The target is a sugar O-acetyltransferase from an unclassified Streptococcus.

Target sequence: MTSEREKMLAGQLYYAGDAELVALRDQARLYRQQVNQEMDGTKRSELMKEWLGSTGENVYVETPVTLDYGCHVHVGENFYANFGWMVLDTCPVTIGKNAMLGPNVQFYTTLHPLKAMERIAGPEYGASITICIFSR

Starting nanobody, numbered sequentially along the chain: QVQLQESGGGLVQPGGSLRLSCAASGSISSPNFMGWYRQAPGKQRELVAAILRRGIINYADSVKGRFTISRDNAKNTVYLQMNSLKPEDTAVYYCTAYVPADLKTYWGQGTQVTVSS

Backbone model:
């Protein structure tokens, strides 16, 4: 059986009201609250490692941070994001090692159907984002 | 195959108490997130209480001060102590756990809680 999460991650039409997807967003909201309240950068980095789908050892983000799920965001080693990082990770977002994001960088994998009939029915879809960053 | 199993539901009078338990069958890696949802007839499933591995807790406003969530990480078990129960707490209660190593959310089958005179 193909779950709504599997459909979502595959870029297929899916229903955002599915119980698993609602629970994953509830989890993300709790992580978002905790990350954005945590003034200790070391503790905040540990929360980010728990929240993100995968990371390297060194992860540092300024607040606020807003991830729709978080668990579908994958970052490489030595990741830095300045304040205002926002990701709609309906589909996976993969960022390579040594990335340094400036303020207010936003990634949107969420799309809405272009046809009115699909929009009225409420399903959504997306496309993955991959960013390869190599340091010289 | 991992399954979550709720226990502790039942019929109770208003003002009464119940303690729900939920344990994983089989071997699971430590969940990041464990929680309780409930669904009354004709309503959407709603979050009641959640607890992160680090012990950080969130409650729905409707249950704050009456319900207490806790977890035993060694047993991968989550509990919900429900005090001062009201008729509006009547619902099927589902436990859930997110296991990042599996990239999977697990759900129990639900346990009925009925609060009635």
């Amino acid at each position: 059986m193909t779950s709504e999460r599997e459909k979502m991650l595959a870029g297929q039409l899916y229903y955002a009201g599915d119980a698993e997807l609602v629970a994953l967003r509830d989890q993300a909201r709790l992580y978002r609250q905790q990350v954005n309240q945590e003034m200790d950068g070391t503790k905040r980095s540990e929360l980010m490692k728990e929240w993100l789908g995968s990371t390297g050892e060194n992860v540092y983000v300024e607040t606020p941070v807003t991830l729709d799920y978080g668990c579908h965001v994958h970052v490489g080693e030595n990741f830095y994001a300045n304040f205002g990082w926002m990701v709609l990770d309906t589909c996976p977002v993969t960022i390579g090692k040594n990335a340094m994001l400036g303020p207010n960088v936003q990634f949107y994998t969420t799309l809405h159907p272009l046809k009115a009939m699909e929009r009225i029915a409420g399903p959504e879809y997306g496309a993955s984002i991959t960013i390869c960053i190599f340091s010289r | 195959q991992v399954q979550l199993q709720e226990s502790g539901g039942g019929l109770v009078q208003p003002g009464g108490s119940l303690r729900l338990s939920c344990a994983a069958s089989g071997s699971i890696s430590s969940p990041n997130f464990m929680g309780w949802y409930r669904q009354a007839p004709g309503k959407q499933r709603e979050l009641v209480a959640a607890i992160l591995r680090r012990g950080i807790i969130n409650y729905a406003d409707s249950v704050k001060g009456r319900f207490t969530i806790s977890r035993d990480n060694a047993k991968n078990t989550v509990y919900l102590q429900m005090n001062s129960l009201k008729p509006e707490d009547t619902a099927v209660y589902y436990c859930t756990a997110y296991v990042p190593a599996d990239l999977k959310t697990y759900w129990g089958q639900g346990t009925q809680v009925t609060v009635s005179s």

Every structure and binding outcome here is a computed prediction, with no experimental measurement behind it.

In the first round, is binding worse or better with the nanobody mutations N32I+R54N+I56H?

Prediction: Worse, so the starting design remains the baseline. In that design, N32 in CDR1 hydrogen-bonds to the backbone of target E50, while in CDR2, R54 forms a salt bridge with E50 and I56 rests against target Q34. The variant cannot be placed reliably, but losing the positive charge beside E50 is a plausible cost.

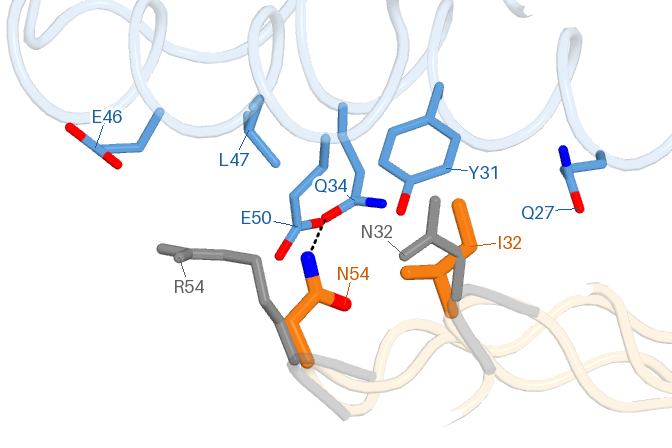
R54N and N32I near target Y31, L47 and E50, with old side chains gray, new ones orange and target residues blue. Dashes in these pictures mark polar contacts in a single prediction; the description keeps to bonds found in a majority of the models.

Is there any binding penalty from R54Y+I56K+L103Y?

Prediction: Yes, a penalty. Y54 lies against target L47 and E50 but forms no salt bridge. K56 reaches target Q33 as well as Q34, and Y103 in CDR3 keeps the backbone hydrogen bond to target R5 while adding packing there. The extra contact apparently cannot make up for the lost charge pair.

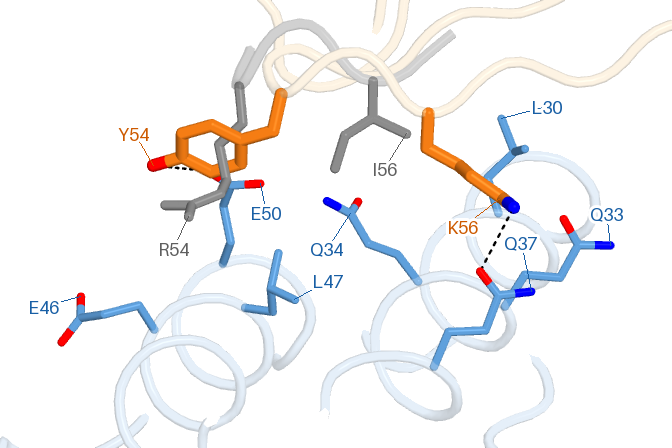
R54Y and I56K near target Q33, Q34, L47 and E50.

In short, what is the expected effect of L52M+I56S+T105I?

Prediction: Greatly diminished binding. The baseline's L52, in CDR2, sits against target L30 and Y31, while I56 meets target Q34 and T105, in CDR3, meets target E20. The new contacts are uncertain, though flexible methionine may fit that helical patch less well than branched leucine.

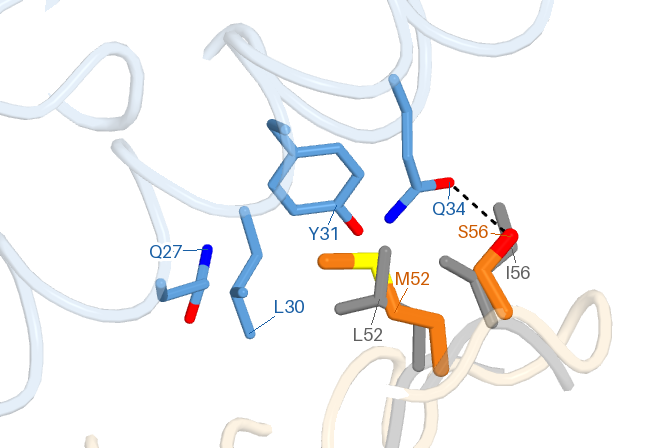
L52M and I56S near target L30, Y31 and Q34.

With N32L+R54H+T105E, would the binder hold the target more firmly?

Prediction: No, far less firmly. No dependable bound structure emerges, so we reason from the old contacts. Leucine lacks N32's hydrogen-bonding side chain, mostly neutral histidine is a poor salt-bridge partner for target E50, and E105 may be repelled by target E20.

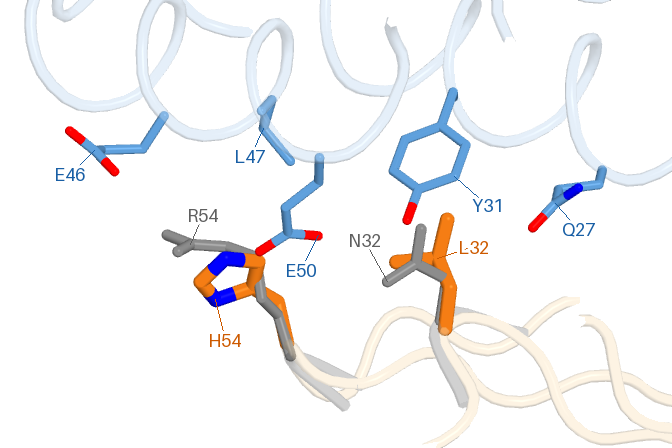
R54H and N32L, overlaid on the baseline pose, near target Y31, E46 and E50.

Can N32D+F33W+Y98K be regarded as beneficial for engaging the target?

Prediction: No, it is highly detrimental. In the baseline, F33 in CDR1 touches target Q27, and Y98 in CDR3 covers target L24 and Q27 and hydrogen-bonds to R5. The variant's placement is unresolved, but like charges may clash: D32 near target E50, and K98 near target R5.

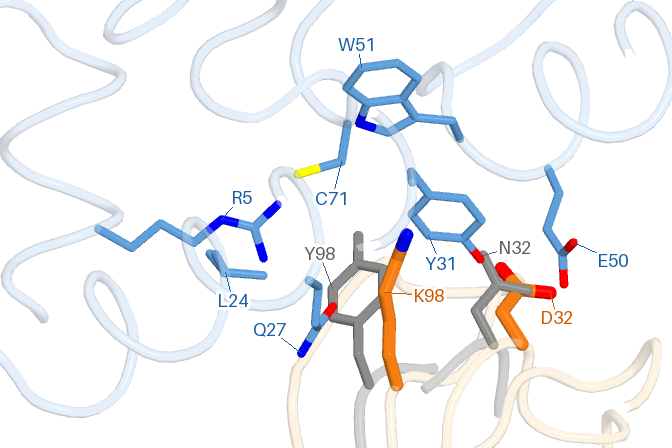
Y98K and N32D near target R5, L24, Q27 and E50.

Is binding worse or better with R54N+Y98D+K104I?

Prediction: Far worse. Binder K104 only grazes target R5, so the likelier costs are losing R54's salt bridge to target E50 and replacing the ring over target L24 with a short, charged aspartate. There is no trustworthy model of the complex to confirm this.

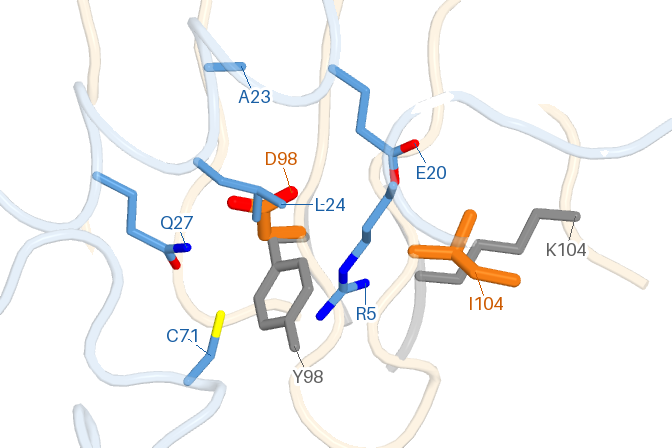
Y98D and K104I, overlaid on the baseline pose, near target R5, L24 and Q27.

Does L52K+L103F+T105G carry a binding penalty?

Prediction: Yes, a heavy one, and the binding geometry is uncertain. Lysine brings a charge where leucine met target L30 and Y31, and glycine removes the side chain that met target E20. Either could hurt. Binder L103 bonds to target R5 through its backbone, which phenylalanine could in principle still do.

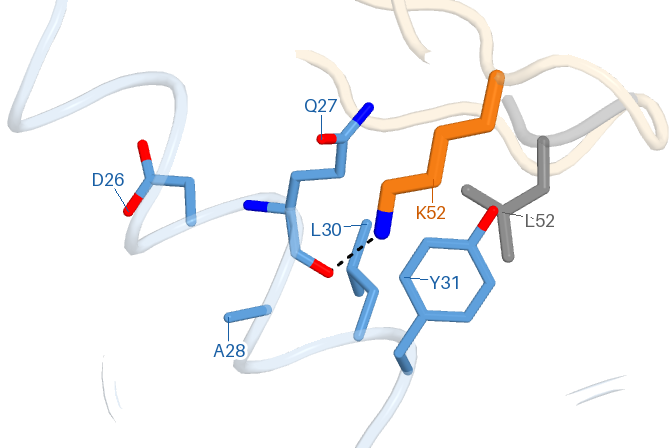
L52K near target Q27, L30 and Y31.

What effect on binding should we expect from L52Q+N58K+Y98L?

Prediction: A large loss. The baseline's L52 and N58, both in CDR2, meet target L30, and Y98 spans target L24 and Q27. Making 52 polar, 58 charged and 98 smaller may disturb both patches, although the variant's own contacts cannot be read with confidence.

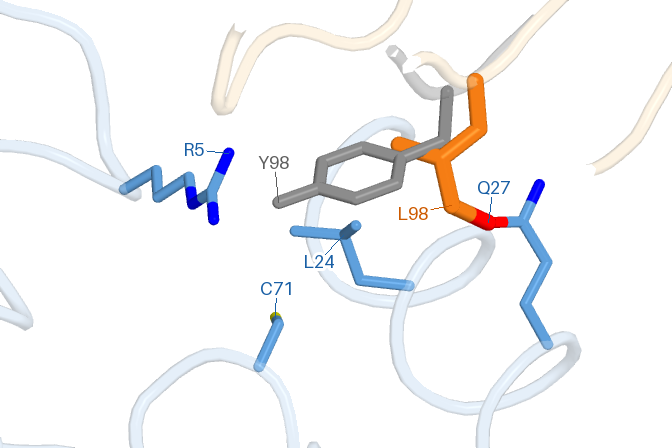
Y98L near target R5, L24, Q27 and C71.

Would N32P+L103I+T105D give the binder a firmer hold?

Prediction: No, a much looser one, with no clear bound arrangement. Proline cannot reproduce N32's hydrogen bond to target E50 and may reshape CDR1, while D105 puts an acid near target E20. Whether I103 keeps the backbone bond to target R5 is unknown.

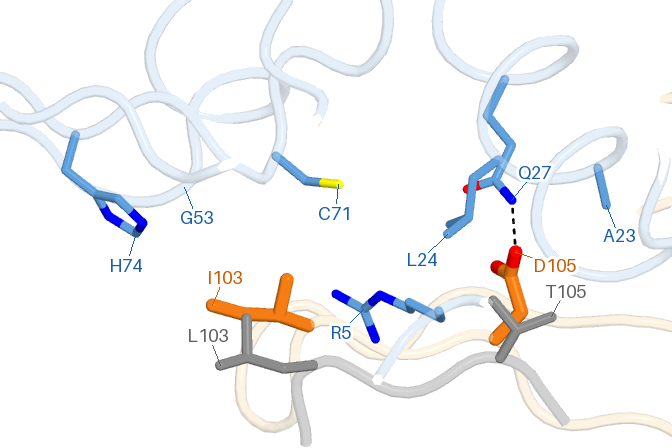
L103I and T105D near target R5, A23 and L24.

Can we count F33Y+P100K+T105V as beneficial for binding?

Prediction: Yes, greatly so, and this design becomes the baseline. Where P100 in CDR3 made no lasting contact, K100 hydrogen-bonds to the backbone of target K49, E50 and L52. These lie around the end of a helix, where exposed carbonyls would suit a lysine's positive tip. Y33 extends from target Q27 to D26 and L30, V105 adds target L24 to its E20 contact, and framework Q44 gains a hydrogen bond to target Y15. Any of the mutations may contribute.

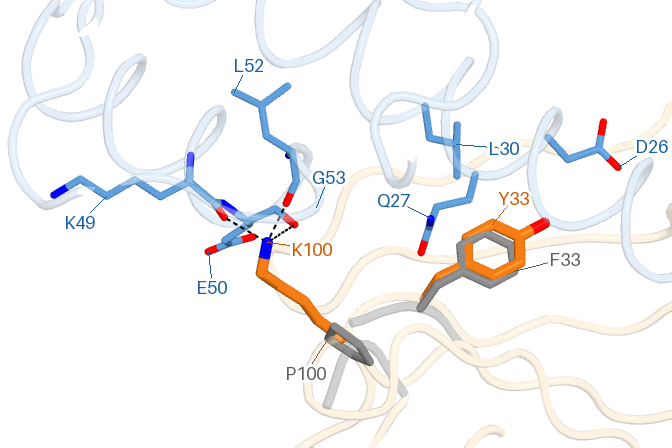
F33Y and P100K near target D26, Q27, L30, K49, E50 and L52.

Is binding worse or better with Y33F+R53E+Y98M?

Prediction: Far worse. F33 gives up target D26 and L30, and E53 loses the salt bridge that the baseline's R53, in CDR2, makes with target E50. Binder Q44 also loses its bond to target Y15. M98 retains target L24 and Q27 and adds A23, apparently too little to compensate.

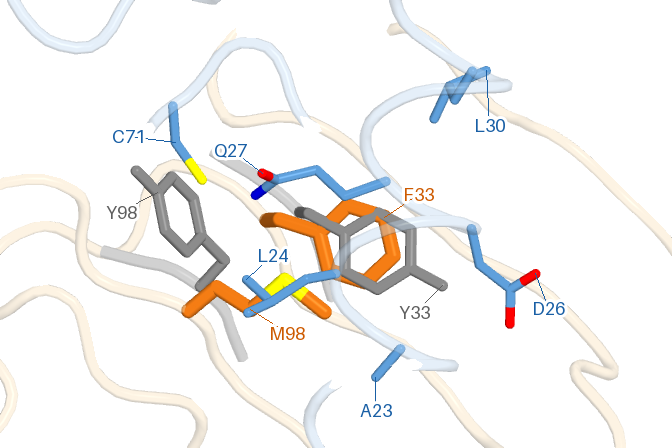
Y98M and Y33F near target A23, L24, D26, Q27 and L30.

Any binding penalty from Y33L+R54Y+L103F?

Prediction: Yes, a large one. L33 keeps only target Q27, and Y54 loses both the packing against target L47 and the salt bridge to E50. F103 gains contact with target R5, L9 and H72, but the losses along the helices seem to matter more.

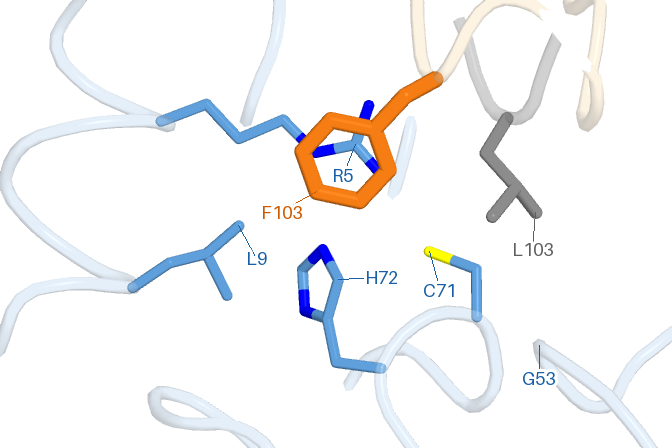
L103F near target R5, L9 and H72.

Briefly, what should I51V+L52A+N58E do to binding?

Prediction: Diminish it sharply. Alanine is too short to reach target L30 and Y31 as leucine did, and binder Y33 slips off target D26. Position 51 has no stable contact either way, and E58 still meets target L30. Lost hydrophobic packing is the simplest explanation, though the new charge may also count.

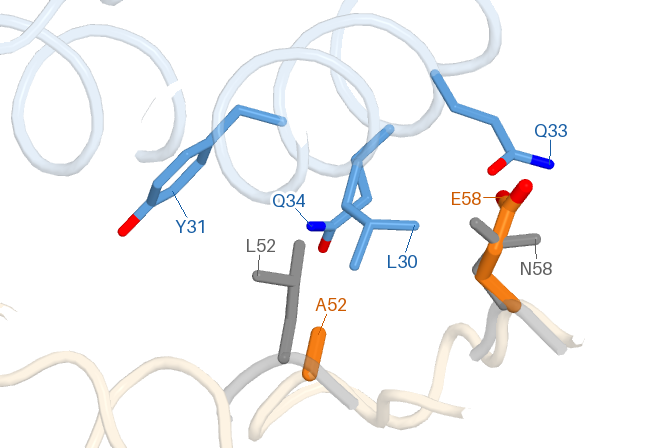
L52A and N58E near target L30, Y31 and Q33.

With Y33F+N58M+A101L, would the binder hold on more firmly?

Prediction: No, far less firmly. M58 keeps the contact with target L30, and position 101 in CDR3 has no consistent partner before or after. F33 again loses target D26 and L30, and binder Q44 loses target Y15. This suggests that the tyrosine hydroxyl matters, although no round tests it alone.

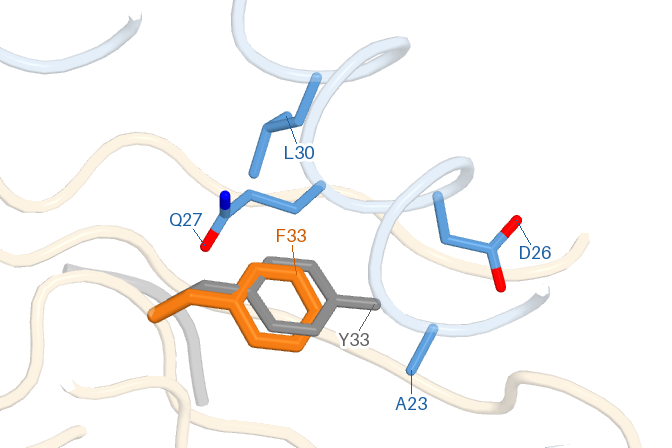
Y33F near target D26, Q27 and L30.

Can R54F+Y98M+V105T be regarded as beneficial?

Prediction: No, it is detrimental. F54 touches target E50 but cannot pair with its charge, and M98 adds target A23 while giving up the ring. T105 trades packing against target L24 for a hydrogen bond to E20. Even with a new bond from binder N32 to target Q27, the gains appear not to cover the losses.

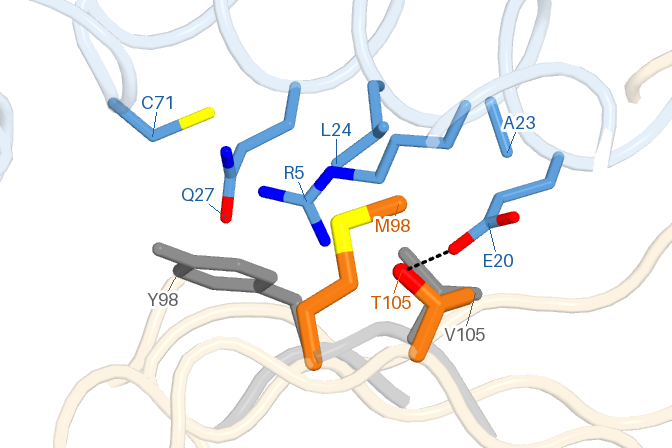
Y98M and V105T near target E20, A23, L24 and Q27.

Is binding worse or better with N32I+N58M+Y98F?

Prediction: Better, and all three mutations join the baseline. N32 was by now only brushing the target, whereas I32 settles against target Y31 and E50. M58 reaches beyond target L30 to D26 and R29, and F98 keeps target L24 and Q27 while adding C71. Broader nonpolar packing probably helps. N32I and N58M both appeared in losing rounds, so a combination's result need not apply to each member.

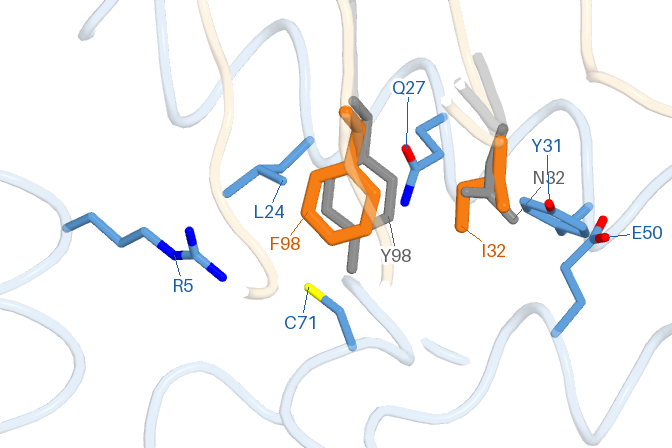
Y98F and N32I near target L24, Q27, Y31, E50 and C71.

Is there a binding penalty from I28T+I56G+L103D?

Prediction: None; it is a bonus, and this becomes the baseline. D103 keeps the backbone hydrogen bond to target R5 and adds a salt bridge with it, while leucine's contact with target G53 goes. T28, like I28, makes no regular contact, and G56 only skims target L30 and Q34. The new charge pair is the likeliest gain, seemingly outweighing some packing lost by binder Y33, F98 and K100.

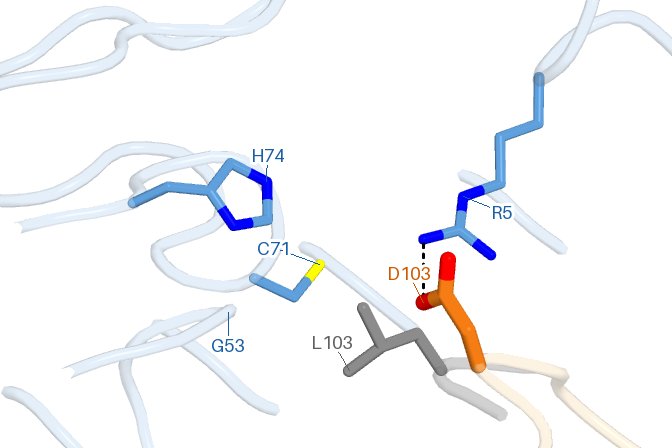
L103D near target R5, G53 and C71.

What is the expected effect of L52W+R53Y+K100D?

Prediction: Much weaker binding, so the baseline stands. The variant has no reliable placement, but the old contacts suggest reasons. Tryptophan may crowd target L30 and Y31, tyrosine cannot form R53's salt bridge to target E50, and aspartate cannot donate K100's hydrogen bonds to the target backbone.

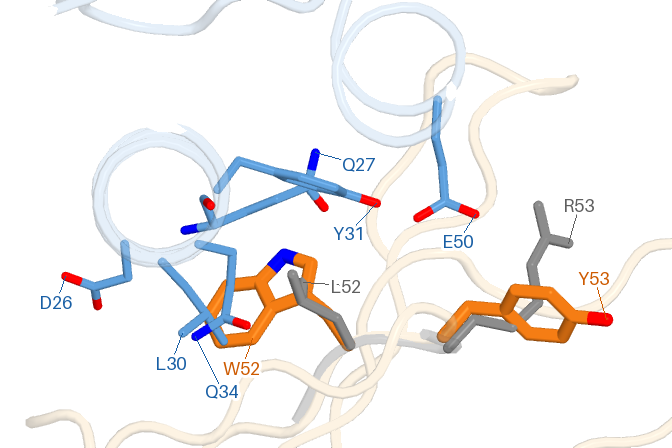
L52W and R53Y, overlaid on the baseline pose, near target L30, Y31 and E50.

The best design overall carries I28T+N32I+F33Y+I56G+N58M+Y98F+P100K+L103D+T105V. It is predicted to bind far better than the start, through a confidently modelled interface.

Final sequence: QVQLQESGGGLVQPGGSLRLSCAASGSTSSPIYMGWYRQAPGKQRELVAAILRRGGIMYADSVKGRFTISRDNAKNTVYLQMNSLKPEDTAVYYCTAFVKADDKVYWGQGTQVTVSS

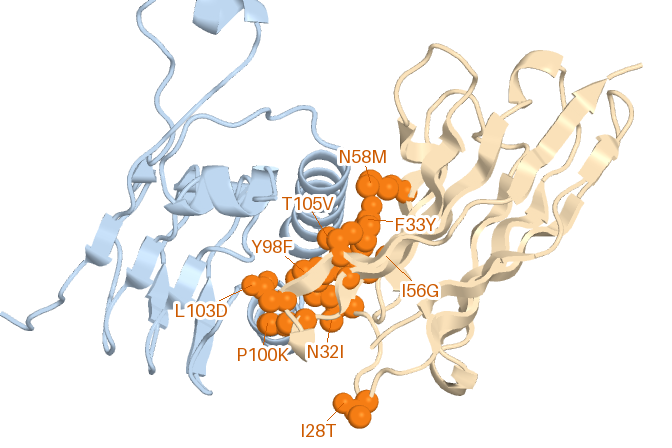
The final complex, with the target pale blue, the binder pale orange and side chains that differ from the start as orange spheres.

So what does this target want from a binder? Because mutations always came in groups, each preference is an inference. Along the target helix from A19 to Y31, the predictions favor aromatic and nonpolar binder side chains: tyrosine at 33, leucine at 52 and a ring at 98, supported by I32, M58 and V105. Framework Y37 and W107 also sit on this helix, though neither was varied.

Beside that surface, the predictions favor complementary charges: arginines at 53 and 54 for target E50, with R54 also reaching E46; lysine at 100 for the backbone of target K49, E50 and L52; and aspartate at 103 for target R5.

They disfavor giving up those positive charges, replacing the binder's L52, removing Y33's hydroxyl, losing the ring at 98, or placing an acid at 105 beside target E20. Extra packing elsewhere never rescued the predicted binding of a design that had lost a salt bridge to target E50.